# Substitutions in a nanobody designed against Acinetobacter ThiS

The target was the thiamine biosynthesis protein ThiS from Acinetobacter: MSEINIQIEAYGGVTRFLPAETIHLKVENPIQVEQVLNQLIKKHPQAEQAVSLCACAIGENIISRQNTIDLDCTLVLLSPVAGG

The starting binder was a nanobody (VHH): QVQLVESGGGLVQAGGSLRLSCAASGLTGTLEIMAWFRRAPGKEREFVAAIVVSRGKRYYADSVKGRFTISRDHAKNTVSLQMNSLRPEDTAVYYCAALVREPSSYSGRLEWIYYWGQGTRVTVSA

Modelled complex:
Amino acid sequence: MSEINIQIEAYGGVTRFLPAETIHLKVENPIQVEQVLNQLIKKHPQAEQAVSLCACAIGENIISRQNTIDLDCTLVLLSPVAGG
Amino acid sequence: QVQLVESGGGLVQAGGSLRLSCAASGLTGTLEIMAWFRRAPGKEREFVAAIVVSRGKRYYADSVKGRFTISRDHAKNTVSLQMNSLRPEDTAVYYCAALVREPSSYSGRLEWIYYWGQGTRVTVSA
Repeated sequence: MSEINIQIEAYGGVTRFLPAETIHLKVENPIQVEQVLNQLIKKHPQAEQAVSLCACAIGENIISRQNTIDLDCTLVLLSPVAGG
Repeated sequence: QVQLVESGGGLVQAGGSLRLSCAASGLTGTLEIMAWFRRAPGKEREFVAAIVVSRGKRYYADSVKGRFTISRDHAKNTVSLQMNSLRPEDTAVYYCAALVREPSSYSGRLEWIYYWGQGTRVTVSA
């Protein structure tokens, strides 16, 4: 049916495992955040562990991975604090 | 040596307000994120709010959204947490945290290092 474009912004240690340029994912509408992250990891397998530990945000809100996305947006990955 | 010093904690009645401050000193790298965490008695440390320094973007836990505001002072390396409409469940030790990107002295590669303050106690009475 329709697809939406999800832009990925990443901050902190996770950026070590992702390309420097802005990542865009075309995904089905609607989609759960978890499924968007699965597609990101499929494209960048070295990032799997770092991505799995990140907090996720859209706008100013920390969101759960079970949240549903149904429009173009930026999904923000914030590397965890006290990860070690 | 990087140091984070929190201030502004105390005792306040429910519905009241407090403003916490955190000053960072001794930075040897790029400060990327400053954040507040809290630990209530018997619970694990939980995220409260964060600011991405380079862009000023702010993020909040659902439990504090609309009541707490994180801001960065014009003096660099200082962040504040304005806490309004406080509830007894906000009682915790509040910790400032900073994520700093530093070159490793051994490898020269960039490392992301978290620094933590000592914490400031906030008690909200009924």

The site on ThiS comprised strand residues E9, Y11, A57, V76 and L78, helical residues G13, T15 and R16, and loop residues G12, G59 to I62 and S79 to G84. Numbering ran sequentially along each chain, without an antibody scheme. All structures and outcomes were computational predictions, and none was confirmed by experiment. Each round made substitutions in the working design, meaning the best nanobody up to that point.

Round 1. Y106S+Y114W outperformed the starting nanobody in silico and became the working design. The start could not be placed reliably on ThiS, whereas now W114 in CDR3 lay against target V81 and hydrogen-bonded to the backbone of target P80. Binder S106 made no consistent contact, so the tryptophan seemed the likelier contributor, although neither substitution was tested alone.

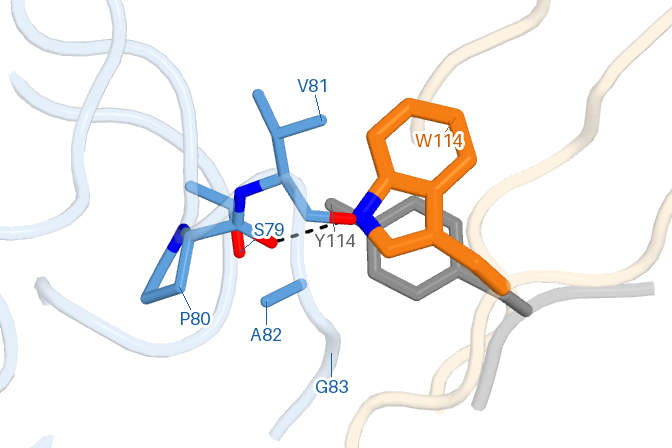
Y114W is shown near target P80 and V81, with the old side chain gray, the new one orange and target residues blue. The close-ups each come from a single predicted structure, whose polar contacts are dashed; only those that persist from model to model count as bonds in the text.

Round 2. Y59I underperformed the working design and was dropped. In CDR2, Y59 had rested against target A57, E60, I62, V76 and L78, a largely hydrophobic patch. With isoleucine, no dependable binding mode emerged, suggesting that a smaller, branched side chain could not cover the patch as the ring had.

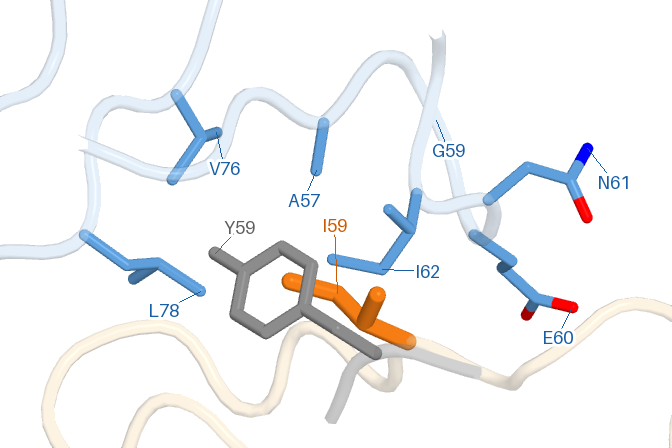
Y59I is shown with target A57, E60, I62, V76 and L78.

Round 3. V52T+W112Q underperformed in silico. Binder V52 had contacted target Y11, while binder W112 had covered target G12, G13 and R16. Glycines leave backbone exposed, which suits a flat ring. Both replacements were more polar, and either could have accounted for the variant's uncertain placement.

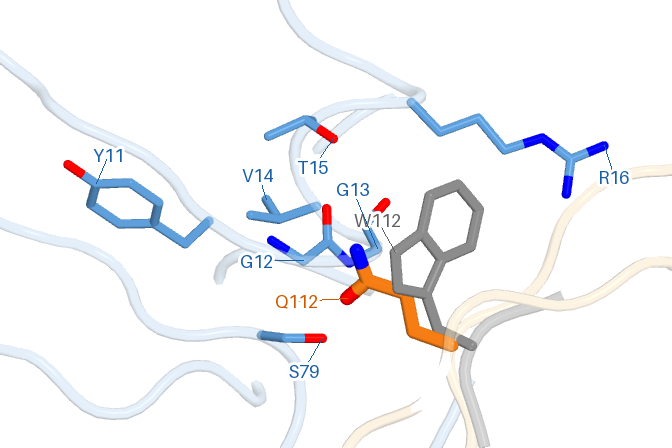
W112Q is overlaid on the earlier design's pose beside target G12, G13 and R16.

Round 4. V52A+S54R underperformed by a wide margin. Binder V52 had sat against target Y11 and binder S54 had grazed it, but the variant found no clear orientation. Alanine may have removed useful packing, or arginine may have crowded the target's ring.

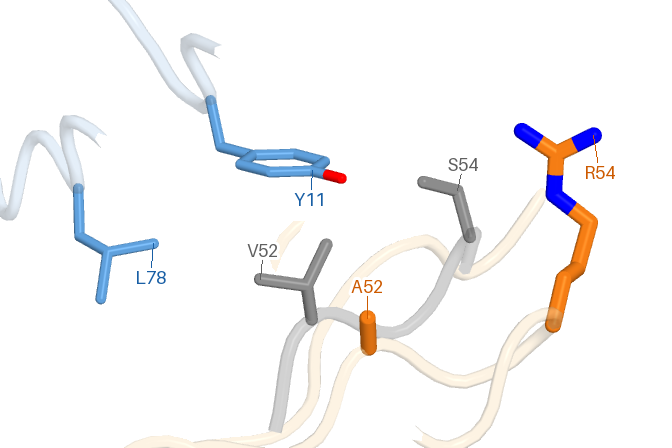
V52A+S54R is shown near target Y11 and L78.

Round 5. With L99F+W114V, the nanobody underperformed the working design. L99 in CDR3 had only brushed target G12 and S79, while binder W114 had engaged target P80 and V81. The new complex was too uncertain to read. Valine lacks tryptophan's reach and side-chain hydrogen-bond donor, but the added bulk of phenylalanine could also have mattered.

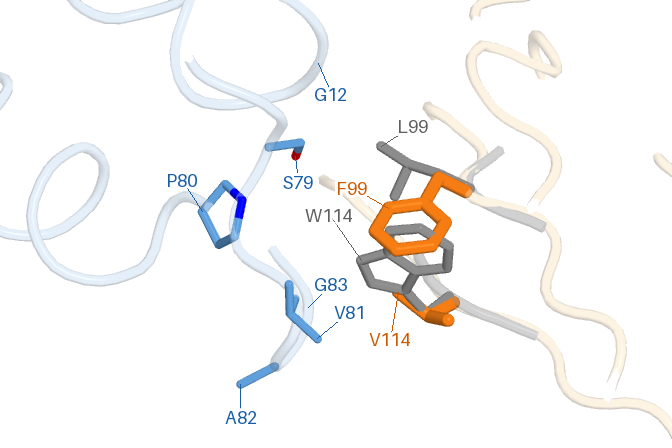
L99F+W114V is overlaid on the earlier design's pose near target G12, S79, P80 and V81.

Round 6. W114N fell far short of the working design in silico. Without the tryptophan that had met target P80 and V81, the nanobody had no reliable placement. Asparagine can also donate a hydrogen bond, so the result suggested that the size and nonpolar surface of the ring mattered here.

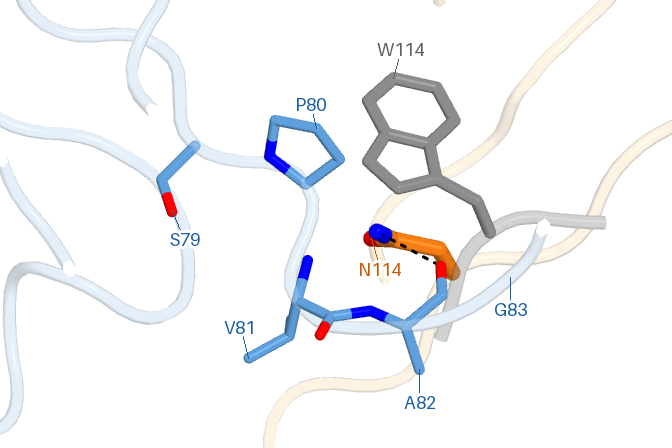
W114N is shown beside the target loop from S79 to G83.

Round 7. R109Q+W112L strongly underperformed. Binder R109 had made no lasting contact, whereas binder W112 had lain across target G12, G13 and R16. Losing that ring was the more plausible reason why the predicted complex became unreliable, though an indirect effect of R109Q remained possible.

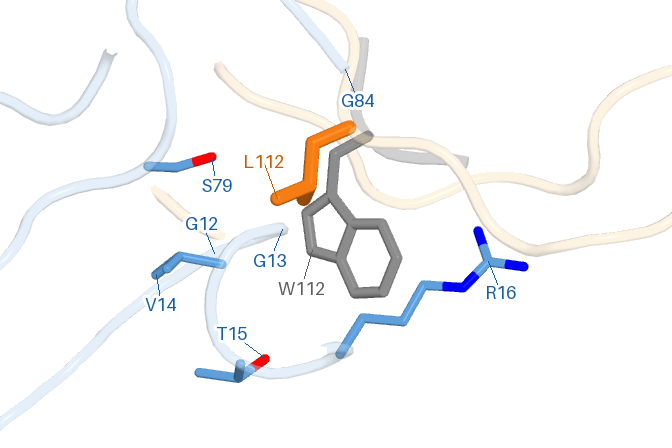
W112L is overlaid on the earlier design's pose with target G12, G13 and R16.

Round 8. S54L underperformed heavily in silico. The serine in CDR2 had made only glancing contact with target Y11, and leucine left the binding mode unresolved. As with the arginine in round 4, a larger side chain may have fitted poorly or disturbed the loop.

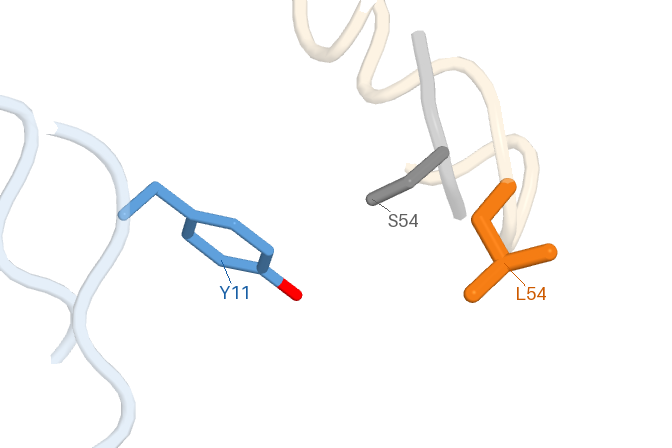
S54L is shown next to target Y11.

Round 9. R55K+S107T outperformed the working design, and both substitutions were carried forward. Binder R55 had formed a salt bridge with target E9 and had both hydrogen-bonded to and leaned on target Y11. K55 kept only the packing against that tyrosine, and binder position 107 made no regular contact before or after. The contacts did not explain the gain.

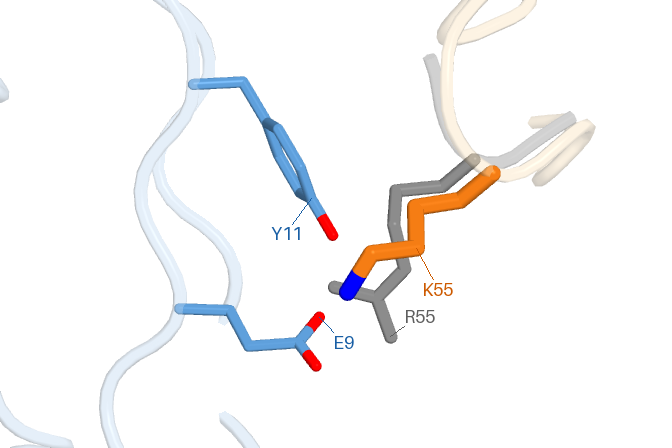
R55K is shown with target E9 and Y11.

Round 10. L99K greatly underperformed the new working design. Leucine's light contact with target G12 and S79 gave way to a complex that could not be modelled with confidence. A long, positively charged side chain apparently suited this spot poorly.

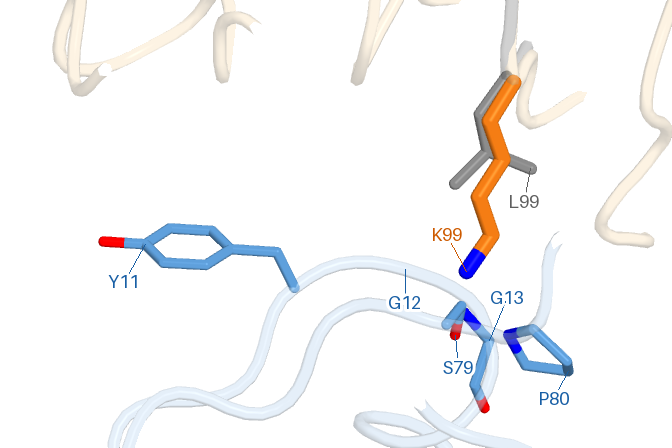
L99K is overlaid on the earlier design's pose near target G12, G13 and S79.

Round 11. For K55M+R58K, the outcome was a large drop in silico. Binder M55 still lay against target Y11, and binder K58 skimmed target E60 as the arginine had. The backbone of binder L110 even gained a hydrogen bond to target R16. These contacts left the drop unexplained, although losing a positive charge near target E9 was one possibility.

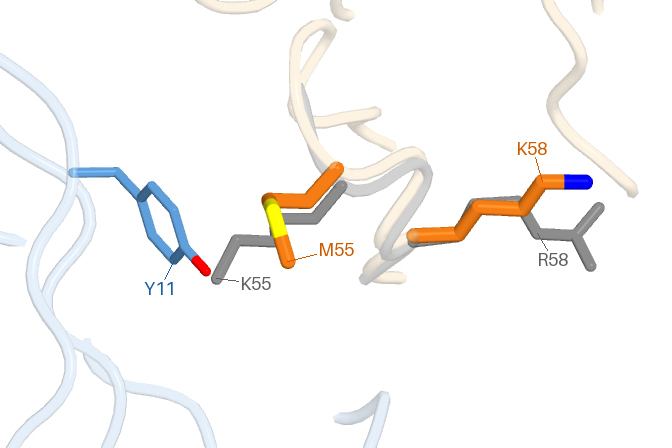
K55M+R58K is shown with target Y11.

Round 12. Y59L+I113N underperformed severely. Binder I113 had no persistent target contact, while binder Y59 had covered the patch around target I62, V76 and L78. The loss of a well-defined complex echoed round 2 and suggested that an aliphatic side chain was a poor replacement, though I113N might also have unsettled CDR3.

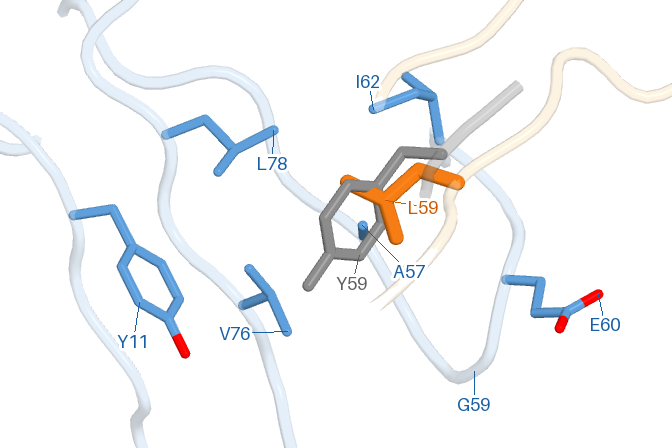
Y59L is shown among target A57, E60, I62, V76 and L78.

Round 13. Y59K+W112P performed far below the working design. The pair removed the aromatic rings facing the target's I62 patch and its G12 and G13 backbone, and no credible placement remained. Lysine brought charge to a mostly nonpolar surface and proline restricts a loop's backbone, so either could have been costly.

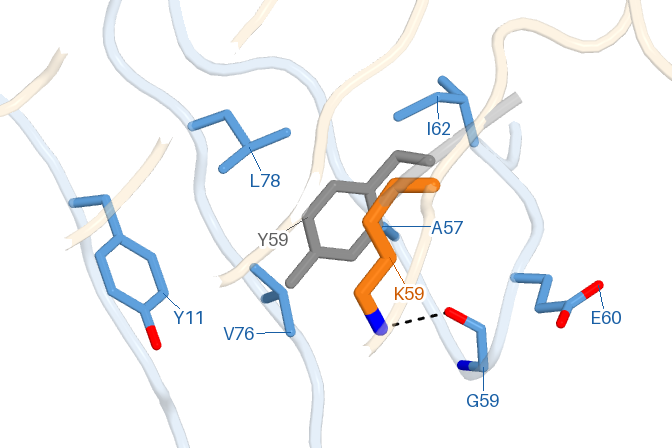
Y59K is shown facing target A57, E60, I62, V76 and L78.

Round 14. L99I underperformed in silico. The side chain's faint contacts shifted from target G12 and S79 to target S79 and P80, and binder E32 gained a hydrogen bond to the backbone of target G12. Branching close to the backbone may have fitted less well here, despite the extra bond elsewhere.

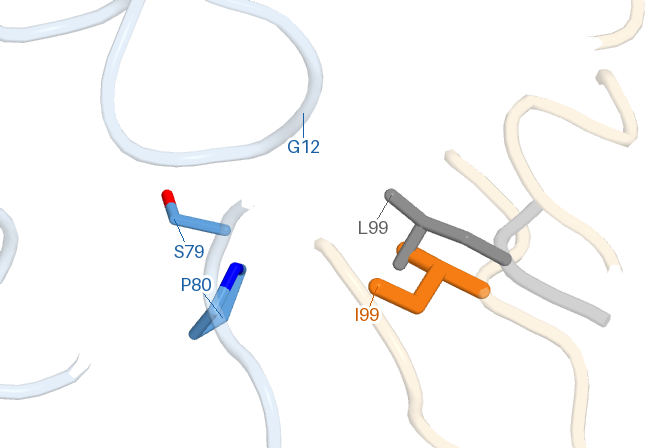
L99I is shown beside target G12, S79 and P80.

Round 15. The R58N+W114L variant underperformed by a large margin. Binder position 58 remained in marginal contact with target E60. Binder W114 had pressed against target P80 and V81 and hydrogen-bonded to the P80 backbone, whereas L114 merely grazed target P80 and A82. That loss was the likelier cause, in line with round 6.

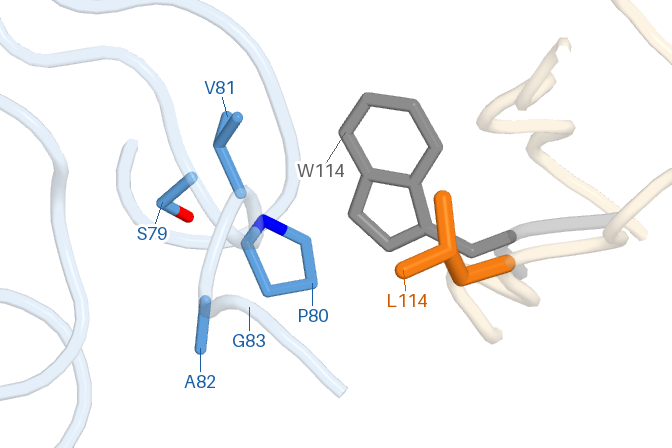
W114L is shown with target P80, V81 and A82.

Round 16. L99E outperformed the working design and was kept. Where leucine had hardly reached target G12 and S79, glutamate settled against G12 and hydrogen-bonded to the backbone of target G13. Exposed backbone amides near the start of a helix often welcome a carboxylate. This could explain the advantage, since the leucine, isoleucine, phenylalanine and charged lysine side chains could not accept such a bond.

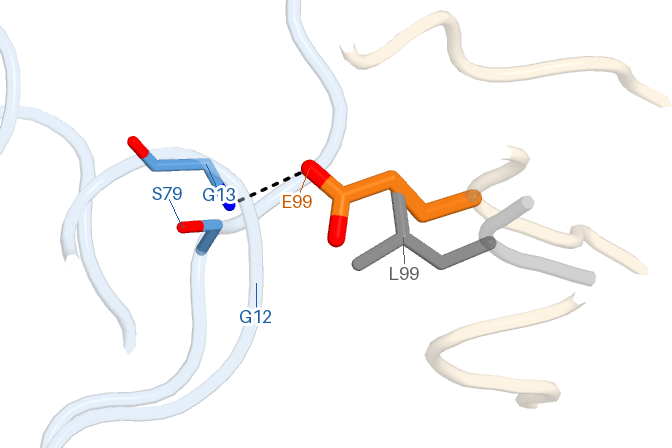
L99E is shown near target G12, G13 and S79.

The best design overall carried R55K+L99E+Y106S+S107T+Y114W and far outperformed the start in silico, with an interface predicted at moderate confidence. Its sequence was: QVQLVESGGGLVQAGGSLRLSCAASGLTGTLEIMAWFRRAPGKEREFVAAIVVSKGKRYYADSVKGRFTISRDHAKNTVSLQMNSLRPEDTAVYYCAAEVREPSSSTGRLEWIWYWGQGTRVTVSA

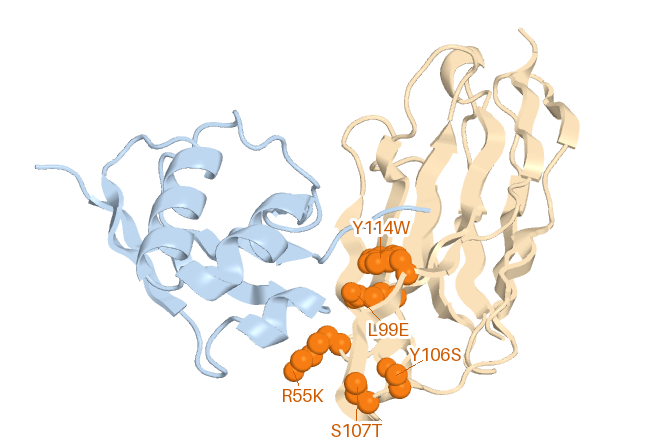
The whole final complex is shown with the target pale blue, the binder pale orange and side chains that differ from the start as orange spheres.

Several contacts in this model came from binder positions that were never varied, so their preferences remained unknown. Binder I33 met target Y11, and binder K57 formed a salt bridge with target E9. In the framework, F37 and W116 lay against target V81, F47 against target I62 and K65 against target N61, while binder Y60 made backbone hydrogen bonds with target E60 and I62.

Overall, the predictions favored a binder with aromatic anchors: Y59 on the target's hydrophobic patch, W112 over target G12, G13 and R16, and W114 against target P80 and V81. They also favored glutamate at binder position 99, facing the target's G13 backbone. Around target Y11, they preferred a small serine at binder position 54 and, on evidence from paired substitutions only, valine at 52 and lysine at 55. For predicted binding, the changes to avoid were non-aromatic replacements of the anchors, bulk at 54, and lysine or isoleucine at 99.